# Nanobody replacements at a helical surface of TnpV

The target was the TnpV protein from the Pseudomonas aeruginosa group.

Target sequence: MQASQKPNAMQLPNDPMLTMDFEAMLLPELEQMPHWAQTYHQMLMELDPARLMQLSASGELQKHLMSHHDQMVDLELELMREWKLKHPAKENQTMQEAAGRNQQAKMHAKEVIREDMEKSIRLYALETSQKA

Starting nanobody (VHH): QVKLEESGGGLVQAGGSLRLSCAASGSFFVSATMGWFRQAPGKEREFVADIKFSDGETYYADSVKGRFTIYRDNYKNTVYLQMNSLKPEDTAVYYCNARHQYITRDYWGQGTQVTVSS

Computed backbone of the complex, before any changes:
């Protein structure tokens, strides 16, 4: 407890606002969230931390992350289907070859989604900073 | 799932102007090409204009060049079609369209009616 001196900026030992980004990194709920929600949070932290703080302060962060996750799952399935159409299975494909082909489609879809997500966050951050 | 919502249609006299809007909800907007098609009664749906979201590159049907302008707002994931010098033959249902670079299926809005009276 550091309450013996007159308050200034150097004496804020238990201010929850000073630890907001730090607590987002430590939240057990985040580690239990599904893949695209965690990925989106990481990208917001790296590319637009001000927006992340606003969402956290408003209490809308978890809902926002989950909504994005649900949209990314739909996109992932669409991209995997498109990749598989362009890479048809071999006749007499083995179980191992089928699993490998599925994994390649998934890795392609994830790469595309990460690129789109990053570009979207950067564009939003750029346009918001120009208004300020 | 991507949803497209059009607005801005209506009734206007020949020579007038309208601005259509199409807002997209969803996850792939930066890699998307968005635009407009139209369909008059008894005719096939025809291309009007589109814009690539990432760099703003535009394309127009010959019948609308110089009269219509398409532009984007990346912040709102919205595309606009400014329609000037409208003619009765522009009367149609205008549909918003979106395509992702890696997906062959198009996404469509429900359409907005534009009616140009003589």

All structures and binding changes were computed, and none was checked by experiment. Numbering is sequential along each chain and follows no antibody scheme.

The starting design lay against target helices. In CDR1, Val30 rested on target Lys119 and Ser120, and Ser31 hydrogen-bonded to target Asp116. In CDR3, His100 also bonded to that aspartate, Tyr102 met target Val112, and Ile103, Thr104 and Arg105 covered a patch formed by target Glu78, Leu79 and Glu82. Framework residues Asn74 and Tyr75 leaned on target Leu123 and Tyr124, while the binder's Asp73 sat near the similarly charged target Glu127. This design was the first incumbent, the best so far, from which candidates were made.

## 1. Valine 30 to arginine

Val30 lay against target Lys119 and Ser120. Its replacement by arginine was evaluated for its effect on binding, and the prediction was unfavorable. The candidate could not be placed reliably on the target. A positive charge beside that lysine may have been repelled.

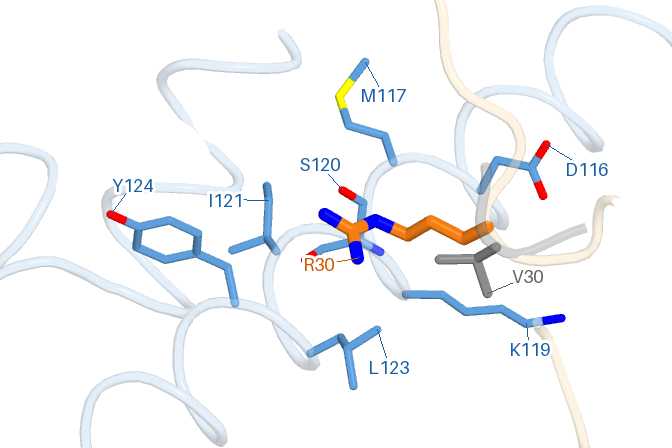
Valine 30 to arginine, overlaid on the earlier pose near target Lys119 and Ser120, with the old side chain gray, the new one orange and target residues blue. Throughout, dashed lines are the polar contacts of just the one model drawn; the discussion ignores those that don't recur across predictions.

## 2. Serine 31 to arginine

Ser31 hydrogen-bonded to target Asp116. With arginine here, predicted binding went down. No dependable pose emerged. Although arginine can pair with aspartate, it was perhaps too long for a partner already within serine's reach.

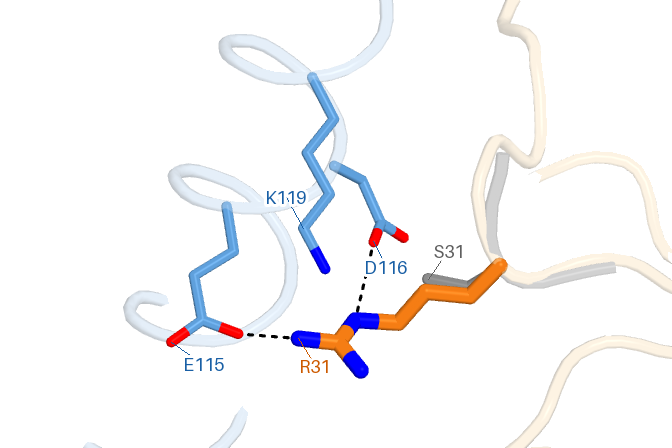
Serine 31 to arginine, with target Glu115, Asp116 and Lys119.

## 3. Serine 31 to isoleucine

Isoleucine exchanged the hydroxyl bonded to target Asp116 for a branched hydrocarbon. It appeared to leave modelled affinity lower. The binding geometry was uncertain, but nonpolar bulk would plausibly shield the carboxylate from water while offering no hydrogen bond in return.

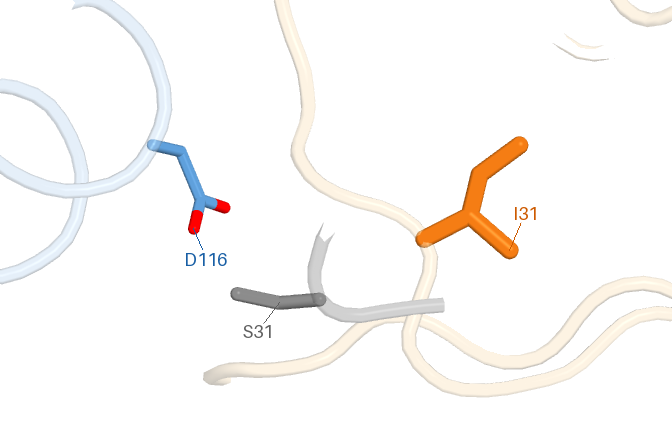
Serine 31 to isoleucine, overlaid on the earlier pose beside target Asp116.

## 4. Isoleucine 103 to asparagine

Ile103 nestled against target Glu78, Leu79 and Glu82. The computed verdict on binding with asparagine was unfavorable, and no trustworthy pose was found. Despite its charges, this patch probably presented a greasy surface, built from the leucine and the glutamates' carbon stems, that suited an amide poorly.

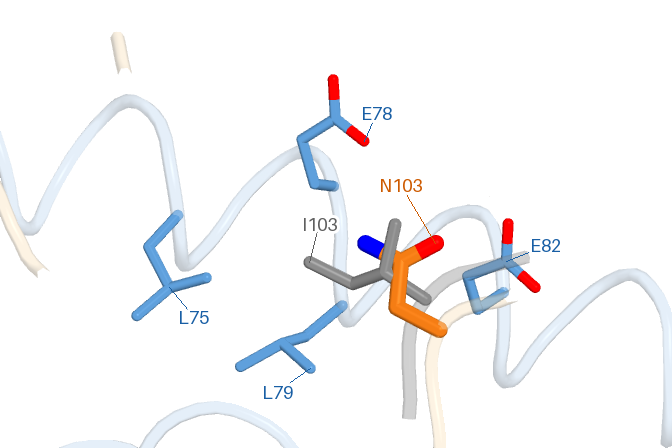
Isoleucine 103 to asparagine, overlaid on the earlier pose near target Glu78, Leu79 and Glu82.

## 5. Valine 30 to phenylalanine, tyrosine 102 to glycine

Val30 contacted target Lys119 and Ser120, and Tyr102 covered target Val112. When both were replaced, predicted binding stayed about level, and the incumbent was retained. Without a reliable pose, contacts could not explain the result. A gain from adding one ring might have offset the loss of the other.

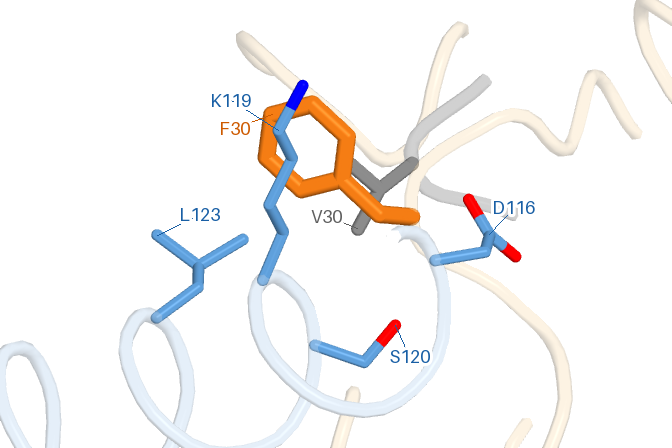
Valine 30 to phenylalanine, with target Lys119, Ser120 and Leu123.

## 6. Serine 27 to aspartate, threonine 104 to arginine

Ser27 only grazed target Gln71, Met72 and Leu75, whereas Thr104 held target Glu82 through backbone and side-chain hydrogen bonds. The pair seemed to leave expected affinity lower. The new contacts were unresolved. Losing threonine's close fit or adding an acid near target Asp74 could each have contributed.

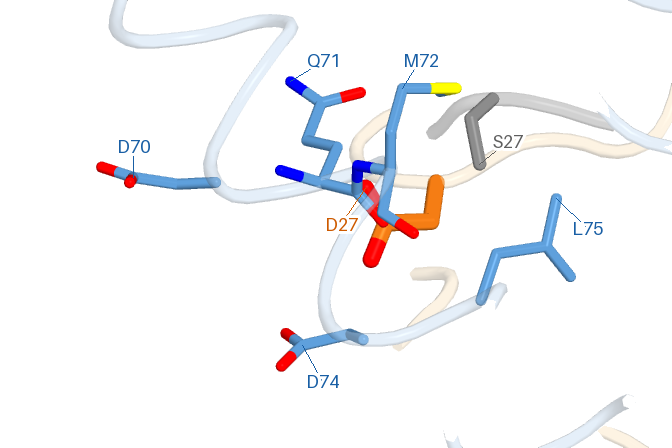
Serine 27 to aspartate, overlaid on the earlier pose near target Gln71, Met72 and Asp74.

## 7. Serine 31 to glycine

Glycine removed the side chain that bonded to target Asp116. Its effect on binding was computed, and the call was neutral, so serine stayed. Gly31 scarcely reached the aspartate. This suggested that serine's bond was worth little, and that arginine and isoleucine had suffered mainly from what they added.

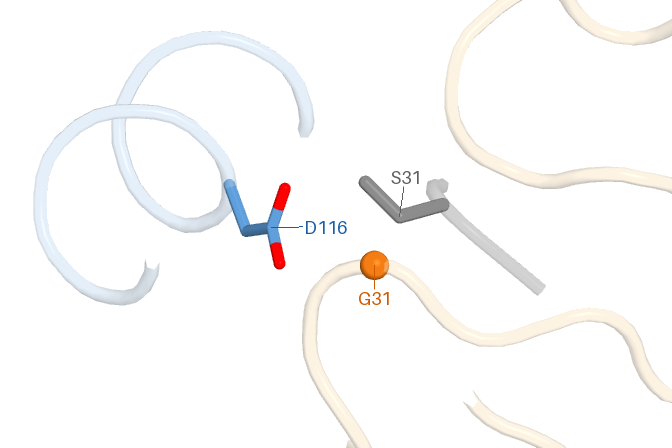
Serine 31 to glycine, with target Asp116.

## 8. Serine 31 to tyrosine, tyrosine 102 to serine

Ser31 bonded to target Asp116, and Tyr102 leaned on target Val112. With the two residues exchanged, modelled binding fell. The candidate had no well-defined placement. Crowding at the aspartate and lost cover over the valine were both plausible causes, but could not be separated.

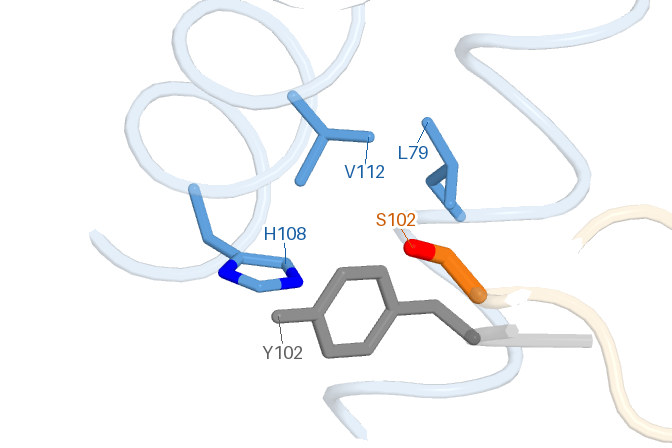
Tyrosine 102 to serine, with target Leu79, His108 and Val112.

## 9. Tyrosine 102 to phenylalanine, arginine 105 to proline

Tyr102 touched target Val112, while Arg105 formed a salt bridge with target Glu78, close to the positive target Arg81. Together the replacements apparently lowered predicted affinity, and the pose was doubtful. Phenylalanine preserved the ring, so suspicion fell more on proline, which removes the charge and restricts the backbone, though neither was tested alone.

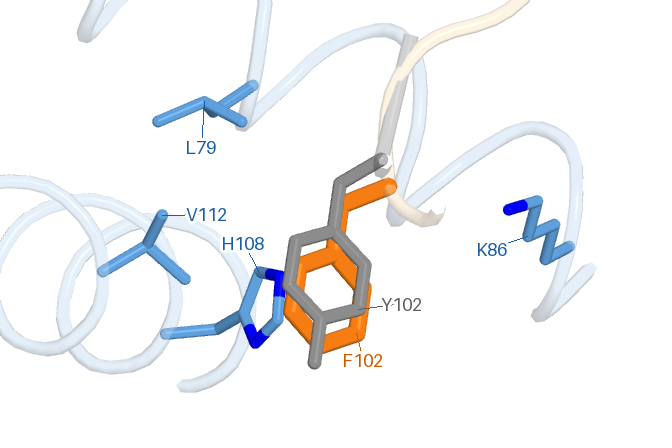
Tyrosine 102 to phenylalanine, with target Leu79, His108 and Val112.

## 10. Phenylalanine 29 to leucine, isoleucine 103 to leucine

Phe29 had no consistent partner on the target, and Ile103 sat on target Glu78, Leu79 and Glu82. The pair was evaluated for binding, and the prediction was favorable. This candidate became the incumbent.

Leu29 now lay against target Leu75 and Asp116, while Leu103 kept isoleucine's partners. The gain may have come from CDR1 settling closer, from a better-shaped hydrocarbon in CDR3, or from both.

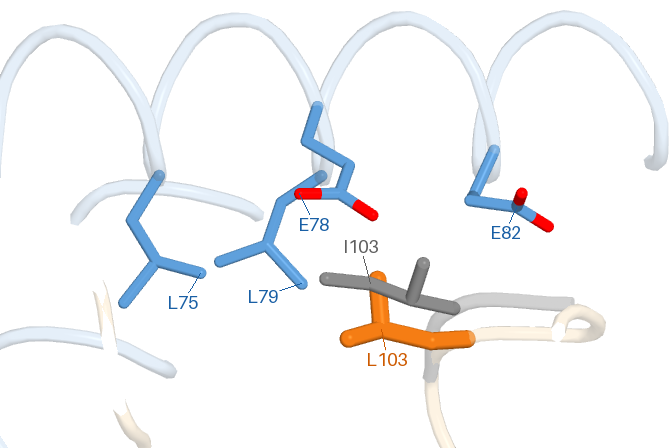
Isoleucine 103 to leucine, with target Glu78, Leu79 and Glu82.

## 11. Serine 31 to asparagine, alanine 32 to phenylalanine

In the new incumbent, Ser31 made backbone and side-chain hydrogen bonds with target Asp116, and Ala32 made no lasting contact. With both replaced, predicted binding went up, and both replacements were carried forward.

Asn31 bonded to and pressed against target Asp116, while Phe32 found no regular partner. The nanobody shifted, bringing its Phe28 onto target Tyr40 and His68 and giving its Gln1 a backbone hydrogen bond with target Asp74. Binder Leu29 left target Leu75 and Asp116, and binder Val30 lost a backbone bond to that aspartate. A compact amide plausibly suited the acid, but Phe32 may also have helped by reshaping the loop.

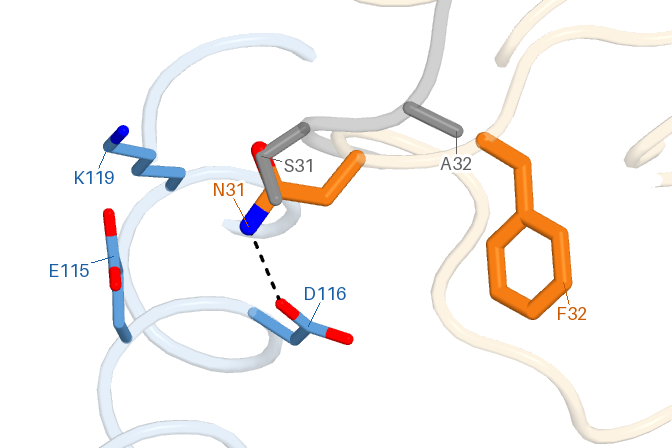
Serine 31 to asparagine and alanine 32 to phenylalanine, with target Glu115, Asp116 and Lys119.

## 12. Phenylalanine 53 to tyrosine, threonine 104 to asparagine

Phe53 in CDR2 brushed target Leu123, and Thr104 lay hydrogen-bonded against target Glu82. These replacements appeared to leave computed affinity far lower.

Tyr53 remained just as peripheral, but Asn104 hardly reached the glutamate. The binder also lost Gln1's bond to target Asp74, Asn31's packing against target Asp116 and His100's against target Leu75. New hydrogen bonds from Gly26 to target Gln71 and Tyr107 to target Glu78 evidently did not compensate. The loosened hold on target Glu82 seemed the likelier cause.

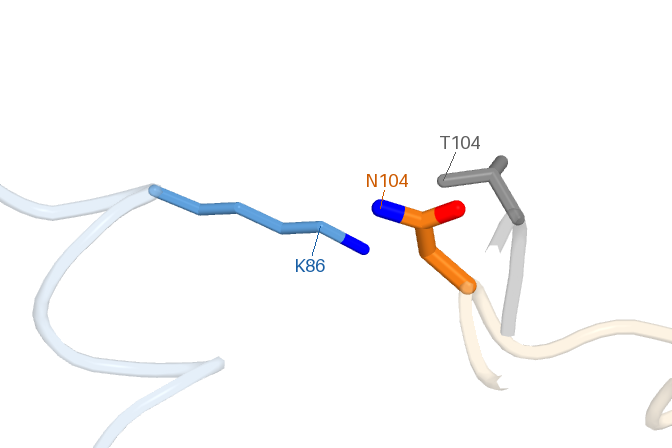
Threonine 104 to asparagine near target Lys86, with the old binder overlaid on the new pose.

## 13. Phenylalanine 28 to tyrosine

Phe28 in CDR1 was surrounded by target Tyr40, His68, Met72, Asp116, Met117 and Ser120. Tyrosine was assessed there, and the binding prediction was strongly unfavorable. No convincing pose remained. Since only a hydroxyl had been added, this methionine-lined pocket probably lacked the room or a suitably placed partner for it.

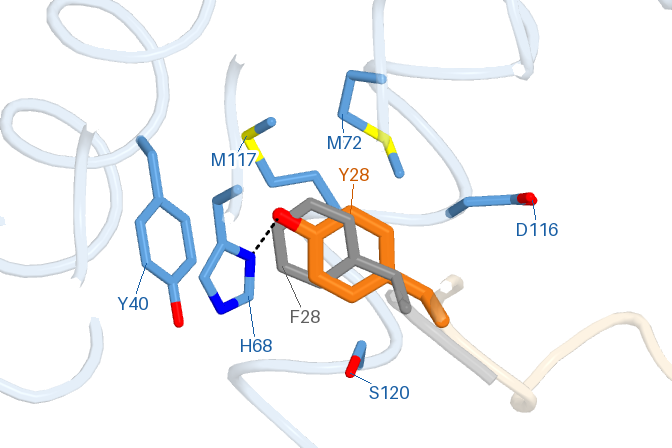
Phenylalanine 28 to tyrosine, with target Tyr40, His68, Met72 and Met117.

## 14. Phenylalanine 28 to isoleucine, asparagine 31 to isoleucine

Phe28 occupied that same pocket, and Asn31 bonded to target Asp116. With isoleucine at both positions, modelled binding dropped sharply. The complex was too uncertain to read. Isoleucine may have underfilled the space left by the flat ring, and its side chain could not reproduce the amide's hydrogen bond.

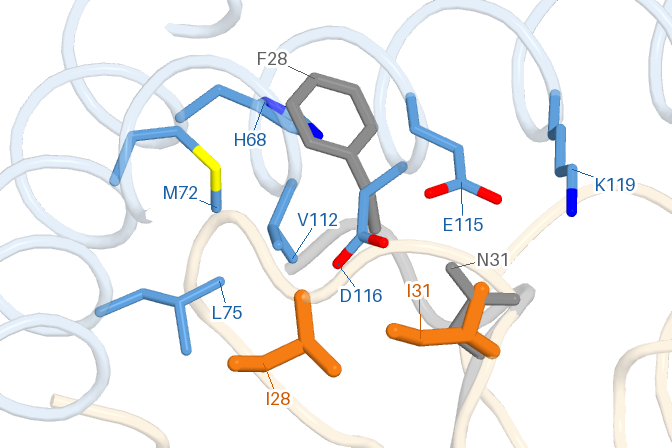
Phenylalanine 28 and asparagine 31 to isoleucine, overlaid on the earlier pose near target His68, Met72 and Asp116.

## 15. Asparagine 31 to arginine, leucine 103 to asparagine

Asn31 engaged target Asp116, and Leu103 covered target Glu78, Leu79 and Glu82. The combination seemed to leave expected affinity much lower, with no secure placement. Each new residue had already fared worse alone in the starting design, so excess length at 31 and lost hydrophobic contact at 103 probably both mattered.

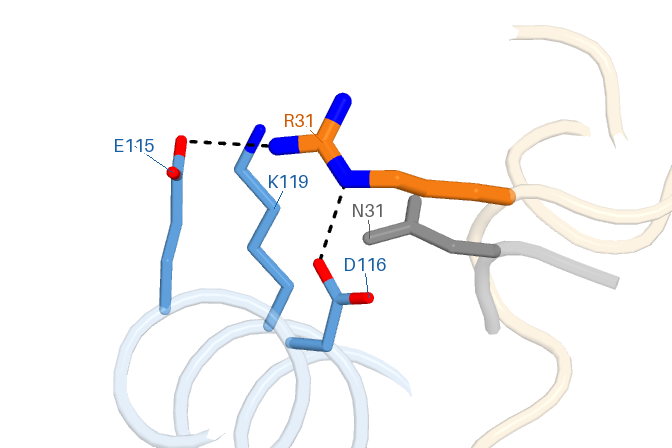
Asparagine 31 to arginine, with target Glu115, Asp116 and Lys119.

## 16. Threonine 104 to asparagine

Thr104, bonded closely to target Glu82, was now replaced alone. The computed call on binding was strongly unfavorable.

Asn104 only skimmed target Glu82 and Lys86, and the pose moved. The gains and losses seen elsewhere in candidate 12 recurred, along with a new bond from Asn31 to target Lys119. This replacement was thus sufficient for a large predicted loss. Asparagine can donate hydrogen bonds too, so threonine's shorter, branched shape was probably what fitted the glutamate.

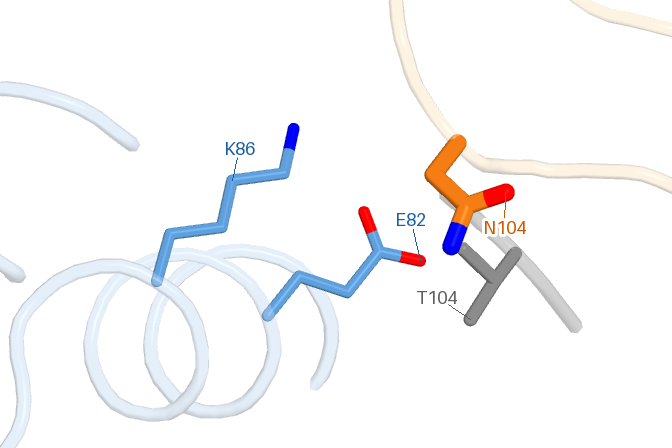
Threonine 104 to asparagine, with target Glu82 and Lys86.

## 17. Valine 30 to phenylalanine

In the incumbent, Val30 touched target Asp116, Lys119 and Ser120. With phenylalanine here, predicted binding rose greatly, and this candidate became the incumbent.

Phe30 lay on target Lys119 and Ser120 and made a backbone hydrogen bond with the latter, as did binder Leu29. Binder Ser25 and Ser27 gained bonds to target Gln71. The broader side chain may have seated all of CDR1 more snugly. In candidate 5, any such benefit could have been masked by glycine at 102, or have required replacements not yet present.

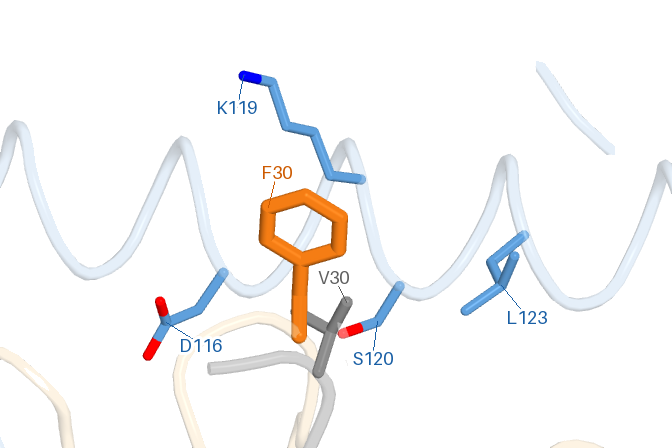
Valine 30 to phenylalanine, with target Asp116, Lys119 and Ser120.

## 18. Histidine 100 to leucine, tyrosine 107 to valine

In CDR3, His100 rested on target Leu75 and hydrogen-bonded to target Asp116, while Tyr107 lay against and bonded to target Glu78. Replacing both appeared to leave modelled affinity far lower, and the incumbent stood. No credible pose was obtained. Neither new side chain could hydrogen-bond to an acid, a likely cost that could not be apportioned between them.

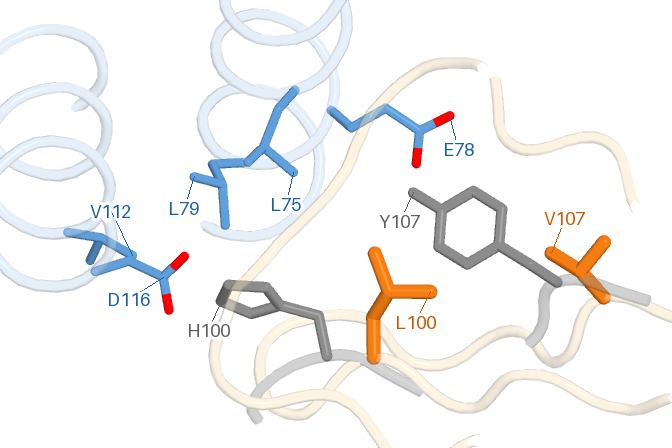
Histidine 100 to leucine and tyrosine 107 to valine, with target Leu75, Glu78 and Asp116.

## The resulting design

Candidate 17 was best overall and was predicted to bind far better than the start. It carried phenylalanine 29 to leucine, valine 30 to phenylalanine, serine 31 to asparagine, alanine 32 to phenylalanine and isoleucine 103 to leucine.

Final sequence: QVKLEESGGGLVQAGGSLRLSCAASGSFLFNFTMGWFRQAPGKEREFVADIKFSDGETYYADSVKGRFTIYRDNYKNTVYLQMNSLKPEDTAVYYCNARHQYLTRDYWGQGTQVTVSS

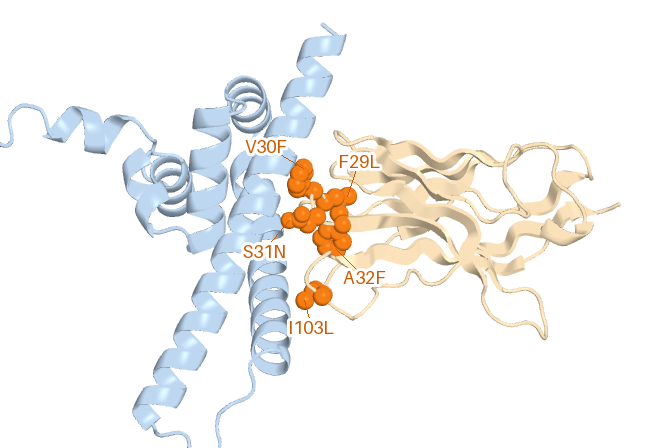
The whole final complex, with the target pale blue, the binder pale orange and side chains that differ from the start as orange spheres.

## What the predictions favored against TnpV

The final interface was modelled with confidence. In CDR1, the predictions favored phenylalanine at 28 in the pocket around target Tyr40, Met72 and Met117, phenylalanine at 30 over target Lys119 and Ser120, and a compact residue such as asparagine at 31 beside target Asp116. The binder's Leu29, Asn31, Phe32 and Leu103 arrived in pairs, so their individual worth remained unknown.

In CDR3, they favored an aliphatic side chain at 103 against target Leu79 and threonine at 104 against target Glu82. The best design also kept His100, Arg105 and Tyr107 as partners for target Asp116 and Glu78, although these were only ever replaced in combination. Its framework contacts, Arg72 and Asn74 with target Glu127 and Tyr75 with target Tyr124, went untested.

The predictions argued against tyrosine at binder position 28, arginine at 30, arginine or isoleucine at 31, asparagine at 103 or 104, and stripping CDR3 of the side chains that bonded to the target's acids.